The target was a toxin-activating lysine-acyltransferase from Burkholderia: MTLLARDDFADDLIRKKYEEIGCVASFGMLRQSSRRDLRGRLSEWIIPAIELRQIKIFFDVAGRPIGFFTWAFLAEDVASEIKFGRMPSHLSEWNEGDELWIIDLFLIGKGIREVYDCIERRFSADHSEFSWLTRRGHVRRKSIGKALGT

The starting design was a 91-residue minibinder: SDEFIVELDLGPQKDNEPDNDDGSDEANIKDAKRLLKRGEKALKKGSPESLDDAAEYFADAGFLVVHLDDPESKRIIKKSIKNLIEIARLQ

Computed backbone of the complex, before any changes:
């Protein structure tokens, strides 16, 4: 018998990346309106975040994906361009600095507090605030409270 | 159902509202109040496009104050979630 192709992923990290792409793509199928086509958004912002492992996906108790967010650590010059609508265009720009930015956030349901709690728990040791850009072009900032161990 | 969509998005969009560069809790509460009023107005219009706008305004307002403990912020969060649920039922 010759060596056959594998019927599963050879690497758990590769499998996880494709699972995450599938989860995020499933949200695109649920949306009727689009600011950009799904293909452009996946390639320009979602897949880079997945490759960098700068994504968090949320699941309900049944294991269905219900939302996600992505983040970047931007240098001051890159961050200053965002308010003019210029997104990070090169993979290296996602991790060049100290400013925590939420790049994408999508959520089905009531879990907005849980999203904030996740950001606080993940980032409060090294960051005192985070920023994001709204769909209408407004820069928002929010303080991060310190997480308490249990 | 109780489903709604919160989307924070990067892109070159601008409306007629001034930018809030301060990031202080007081400024965020003020902006969230304004966003609630815009959301309620868009909800009242009731068209599919206006409902999408309303959902965006309510989600923005709610997230802007989501972890603040003062009574006004808690009221904003409660109203934002209530209205998002209503929009989901209308669609």
């Amino acid at each position: 018998m010759t060596l056959l192709a594998r019927d599963d992923f050879a690497d758990d990290l590769i499998r996880k990346k494709y699972e995450e792409i599938g989860c995020v793509a499933s949200f695109g199928m649920l949306r009727q309106s689009s600011r950009r086509d799904l293909r452009g958004r996946l390639s320009e912002w979602i897949i880079p975040a997945i490759e960098l492992r700068q994504i968090k996906i949320f699941f309900d108790v049944a294991g269905r994906p219900i939302g996600f967010f992505t983040w970047a650590f931007l240098a001051e010059d890159v961050a200053s361009e965002i308010k003019f609508g210029r997104m990070p265009s090169h993979l290296s720009e996602w991790n060049e600095g100290d400013e925590l930015w939420i790049i994408d956030l999508f959520l089905i349901g009531k879990g907005i507090r849980e999203v904030y709690d996740c950001i606080e728990r993940r980032f409060s040791a090294d960051h005192s605030e985070f920023s994001w850009l709204t769909r209408r072009g407004h820069v928002r900032r929010k303080s991060i409270g310190k997480a308490l161990g249990t | 159902s109780d489903e709604f969509i919160v989307e924070l998005d990067l892109g070159p969009q601008k409306d007629n509202e001034p930018d809030n560069d301060d990031g202080s809790d007081e400024a965020n509460i003020k902006d969230a109040k304004r966003l609630l009023k815009r959301g309620e107005k868009a909800l009242k219009k009731g068209s599919p496009e206006s409902l999408d706008d309303a959902a965006e305004y309510f989600a923005d307002a709610g997230f802007l104050v989501v972890h603040l403990d003062d009574p006004e912020s808690k009221r904003i969060i409660k109203k934002s979630i209530k209205n998002l649920i209503e929009i989901a039922r209308l669609q």

The site combined exposed strand edges at target L105, L107 and L133 with a hydrophobic patch formed by L105, I112, Y116, F130 and W132. Around them lay basic target residues, including R31, R113, R135, R136, R140, R141 and K142. The binder met this surface with an N-terminal strand, a long loop and its first two helices. All structures and binding effects described here were computed, and none was measured.

Trial 1 changed V to R at position 66 of the starting design, the first incumbent. This valine, just past the binder's second helix, rested against target I112, R113 and Y116. The predicted effect was strongly negative, and the variant could not be placed reliably on the target. A long, charged side chain probably suited neither the hydrophobic surface nor the neighboring R113.

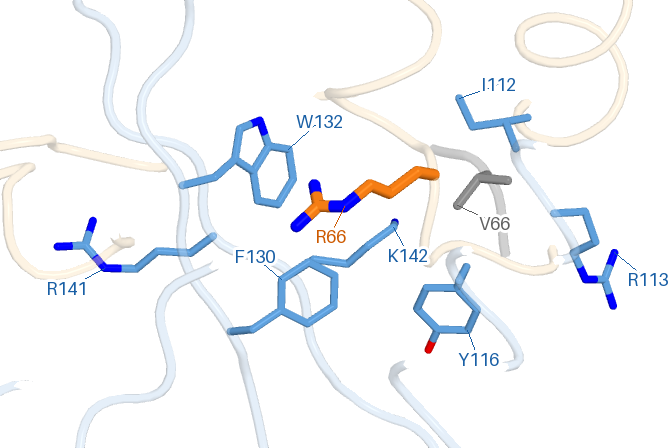
V to R at position 66, overlaid on the incumbent's pose near target I112, R113 and Y116, with the old side chain gray, the new one orange and target residues blue. The close-ups each come from a single predicted structure, whose polar contacts are dashed; the text goes by what most predictions agree on, which may be fewer bonds.

Trial 2 combined D to K at position 15 with L to Q at position 64. Binder D15, in the long loop, hydrogen-bonded to target H138, while L64, in the second helix, lay against target W132 and R140. The pair scored far below the incumbent and gave no dependable binding geometry. Either a new positive charge near a basic surface or a polar amide against tryptophan could have been responsible.

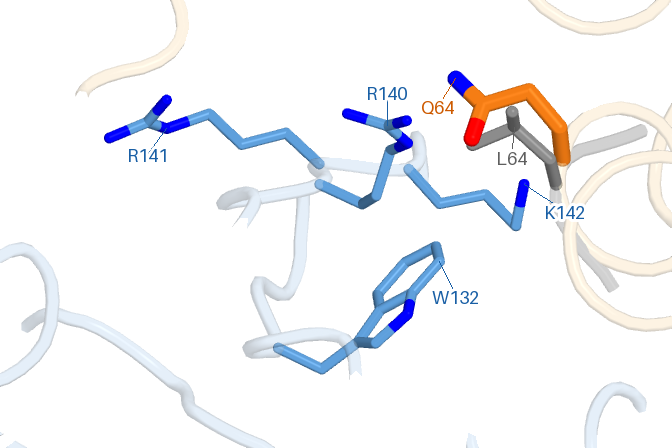
L to Q at position 64, beside target W132 and R140.

In trial 3 the edit was H to F at position 67, a loop residue that leaned on target Y116. It was computed to be highly unfavorable. No trustworthy complex emerged to explain why, but an aromatic ring alone seemed insufficient, perhaps because histidine's smaller size or polar nitrogens mattered.

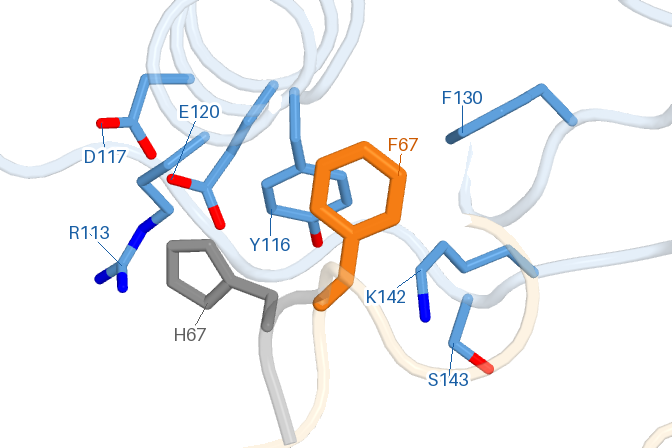
H to F at position 67, overlaid on the incumbent's pose near target R113, Y116 and K142.

Trial 4 made the edit N to D at position 28, in the first helix, where the asparagine hydrogen-bonded to the backbone of target R141. The variant scored far below the incumbent, and its placement was uncertain. Aspartate has nearly the same shape but lacks the amide's hydrogen-bond donor, which this contact may have required.

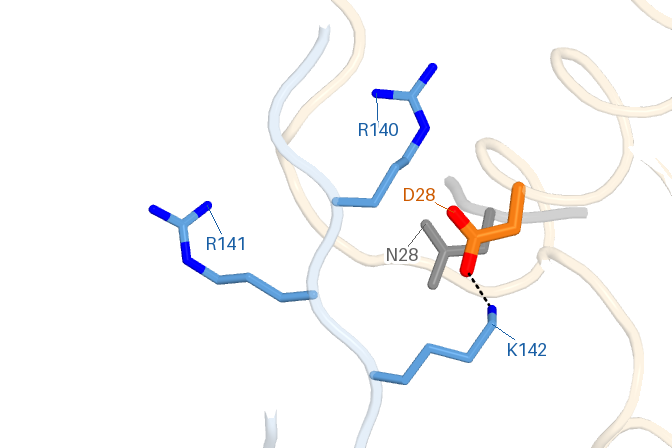
N to D at position 28, with target R140, R141 and K142.

Trial 5 changed D to K at position 21, a loop residue whose backbone hydrogen-bonded to target R141. The predicted effect was positive, and the variant became the incumbent. The lysine only grazed R141, but binder E17 gained a salt bridge with target R140. The benefit may therefore have been indirect, with the acidic loop settling differently once one charge was reversed.

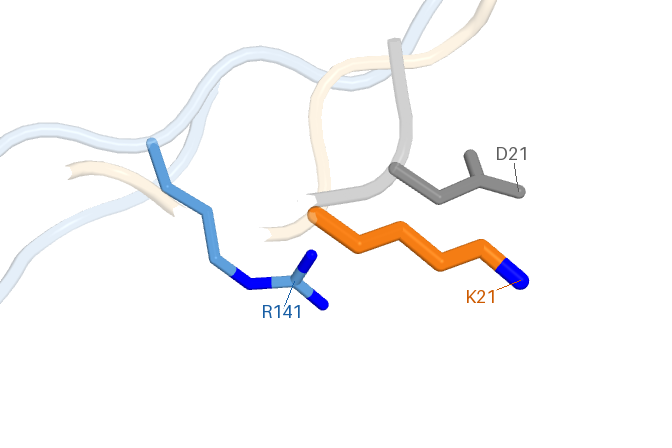
D to K at position 21, next to target R141.

Trial 6 paired F to Y at position 4 with G to L at position 62. Binder F4 lay against target G109 and K110 and shared a backbone hydrogen bond with G109, while G62, in the second helix, had no consistent target contact. Together the edits were computed to be favorable, and both were carried forward. Y4 kept the old contacts, and L62 reached target I112. Leucine plausibly added hydrophobic contact and steadied the helix, although neither edit was tested alone.

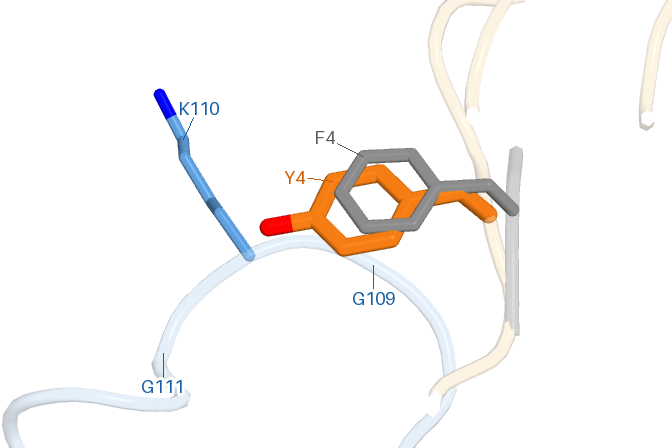
F to Y at position 4, alongside target G109, K110 and G111.

The edit in trial 7 was E to Q at position 3, where the glutamate only brushed target I108 and G109. This variant scored above the incumbent and replaced it. Q3 settled against G109, and binder E7 gained packing with target R31 and a hydrogen bond to the backbone of Q32, though binder K14 came near the like-charged target R135. A neutral amide may have been easier to seat against an uncharged stretch of the target.

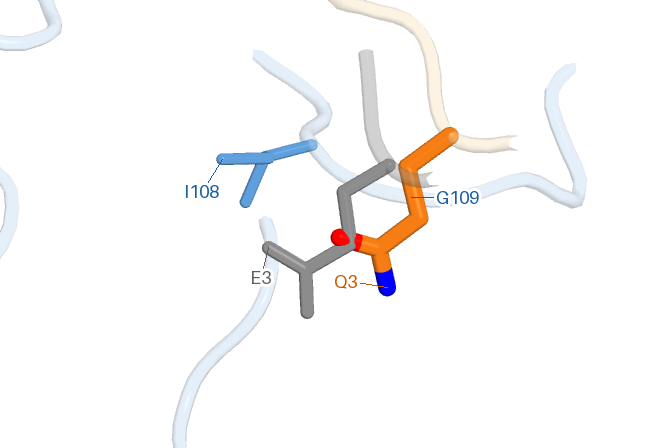
E to Q at position 3, near target I108 and G109.

Trial 8 changed D to A at position 53, a second-helix residue that formed a salt bridge with target R136. The predicted effect was negative. Alanine hardly reached R136, and at a distance binder Y4 lost hydrogen bonds it had by then formed with the backbone of target G111 and I112. Loss of the charge pair was the simplest explanation.

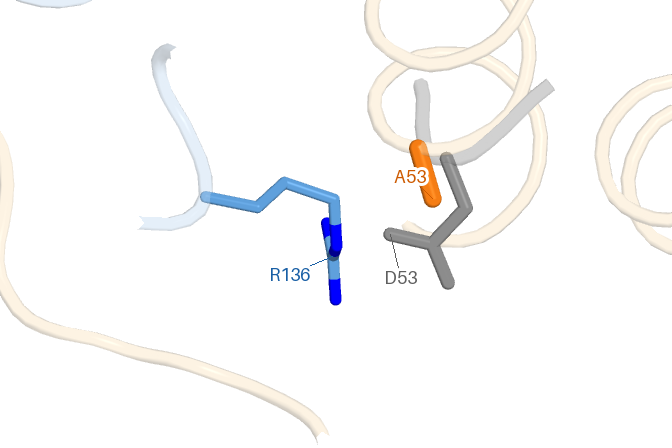
D to A at position 53, with target R136.

Trial 9 tested F to S at position 63. From the second helix, the phenylalanine contacted target L105, I112, F130 and W132, and its backbone hydrogen-bonded to K142. The edit was computed to be strongly unfavorable, leaving no reliable arrangement of the two chains. A small, polar serine presumably could not cover the hydrophobic patch as the ring had.

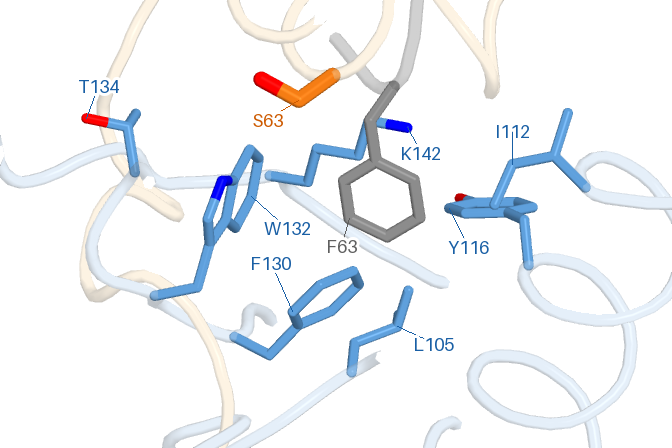
F to S at position 63, overlaid on the incumbent's pose among target L105, I112, F130 and W132.

Trial 10 changed E to N at position 7, in the binder's strand. The glutamate formed salt bridges with target R31 and R135, hydrogen-bonded to S33 and the backbone of Q32, and touched F106. The variant scored below the incumbent. Asparagine retained only the F106 contact, and neighboring binder L8 lost its contact with target W132. The polar network probably needed glutamate's charge, its reach, or both.

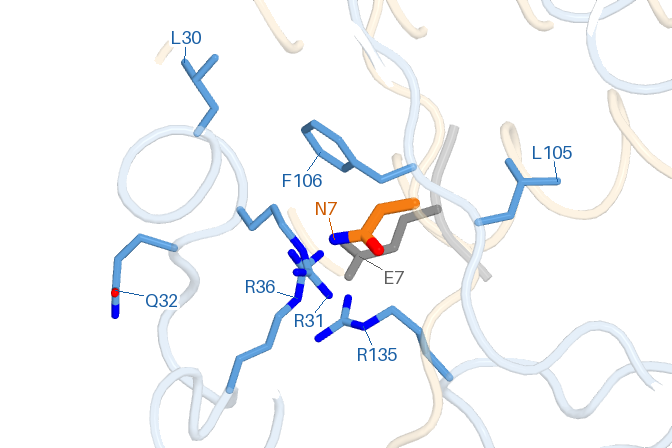
E to N at position 7, near target R31, Q32, F106 and R135.

In trial 11 the edit was D to G at position 9, just after the strand, where the aspartate lay against target R41 and R135. It was computed to be favorable and was kept in the new incumbent. The glycine backbone hydrogen-bonded to target R135 and to the backbone of L133, the latter a bond also seen in the starting design. Added flexibility may have eased this fit, and the edit also removed an acid that had initially sat close to target D104.

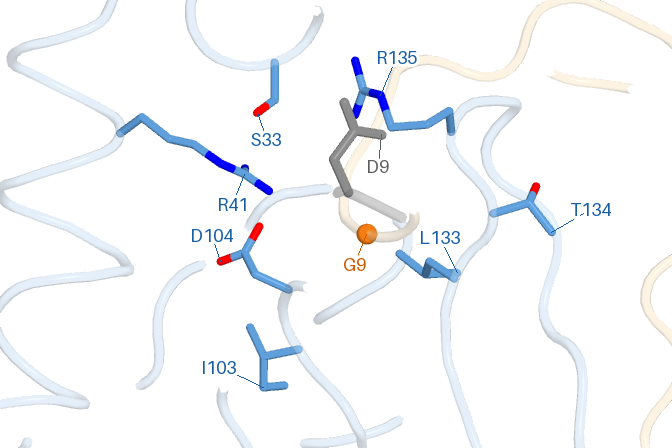
D to G at position 9, with target R41, D104, L133 and R135.

Trial 12 changed G to T at position 23, a loop residue that hydrogen-bonded through its backbone to target S143. Here the predicted effect was negative. Threonine touched target R141 and K142 and made its own hydrogen bond to S143, but the glycine's backbone bonds disappeared, as did the bond from binder N28 to target R141. The branched side chain apparently shifted the loop at a cost its new contacts did not repay.

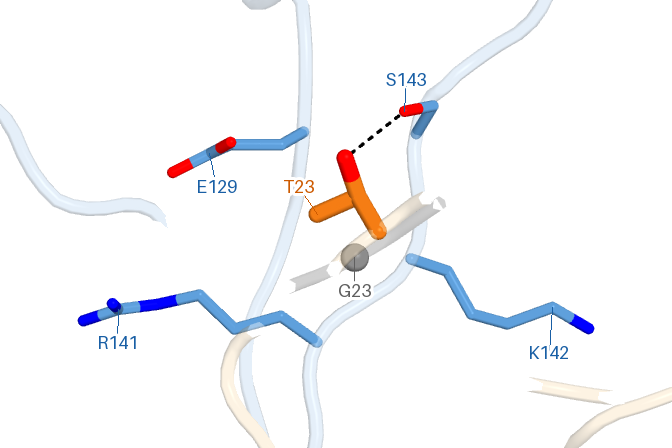
G to T at position 23, beside target R141, K142 and S143.

Trial 13 combined K to Y at position 14 with F to A at position 63. Binder K14 shared a backbone hydrogen bond with target R136 and lay against it despite their like charges, while F63 contacted target L105, I112, Y116, F130 and W132. The variant scored far below the incumbent. Y14 scarcely met R136, and A63 kept only W132. Losing the phenyl ring was a likely cause, given the serine result, but the edit at position 14 could also have contributed.

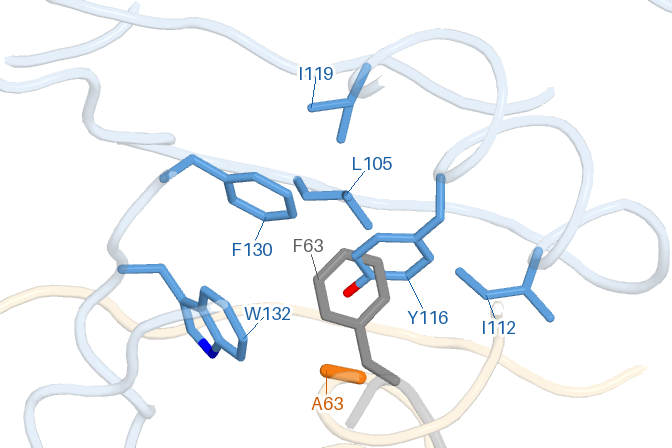
F to A at position 63, among target L105, I112, Y116, F130 and W132.

Trial 14 tested G to F at position 11, a loop residue in light contact with target T134, R135 and G137. The predicted effect was negative and large. Phenylalanine lay against target R36, and binder Q13, D53 and E56 picked up contacts with target R35, while binder E7 lost packing with R31 and its bond to Q32. Such scattered changes suggested that the bulky ring had pushed the interface into a different arrangement.

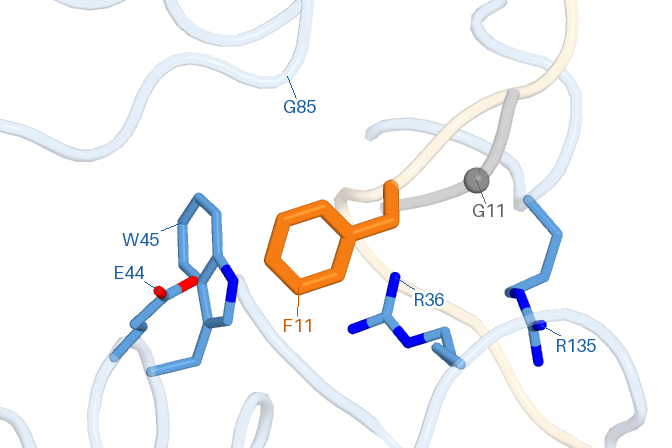
G to F at position 11, near target R36, W45 and R135.

Trial 15 changed V to K at position 66, where valine still rested on target I112, R113 and Y116. This was computed to be highly unfavorable, and no credible placement was obtained. As with arginine, the likely problem was a long, positive side chain replacing a compact hydrophobic one beside R113.

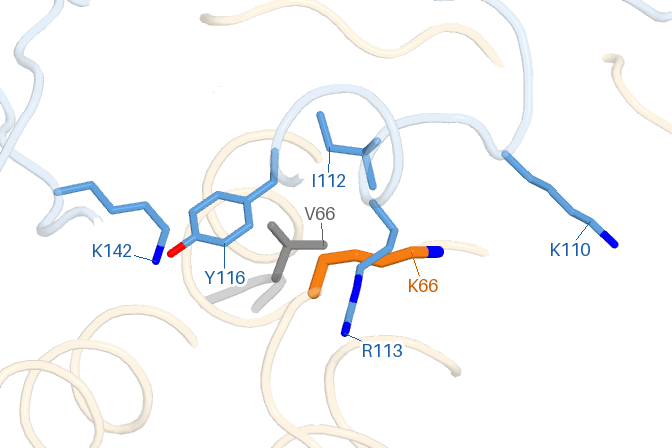
V to K at position 66, overlaid on the incumbent's pose near target I112, R113 and Y116.

The best design came from trial 11 and scored far above the start, with a confidently predicted interface. It carried E to Q at position 3, F to Y at position 4, D to G at position 9, D to K at position 21 and G to L at position 62.

Its sequence was: SDQYIVELGLGPQKDNEPDNKDGSDEANIKDAKRLLKRGEKALKKGSPESLDDAAEYFADALFLVVHLDDPESKRIIKKSIKNLIEIARLQ

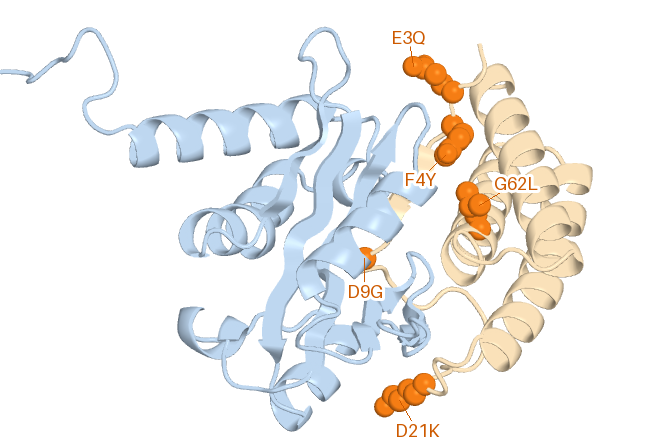
The final complex, with the target pale blue, the binder pale orange and side chains that differ from the start as orange spheres.

Overall, the predictions favored a binder that covered the target's hydrophobic patch with a large ring at F63, flanked by aliphatic L62, L64 and V66, with histidine at position 67. The evidence for L62 and L64, as for Y4, came only from paired edits. Binder V6, L8 and G9 paired with the target's backbone, while acidic E7 and D53 met target arginines and N28 supplied an amide hydrogen bond. Acids were not favored everywhere, since glutamine, glycine and lysine scored above them at positions 3, 9 and 21, respectively. The predictions argued against shrinking position 63, placing a positive charge at 66, using phenylalanine at 67 or aspartate at 28, removing the acids at 7 and 53, and adding bulk at the loop glycines 11 and 23.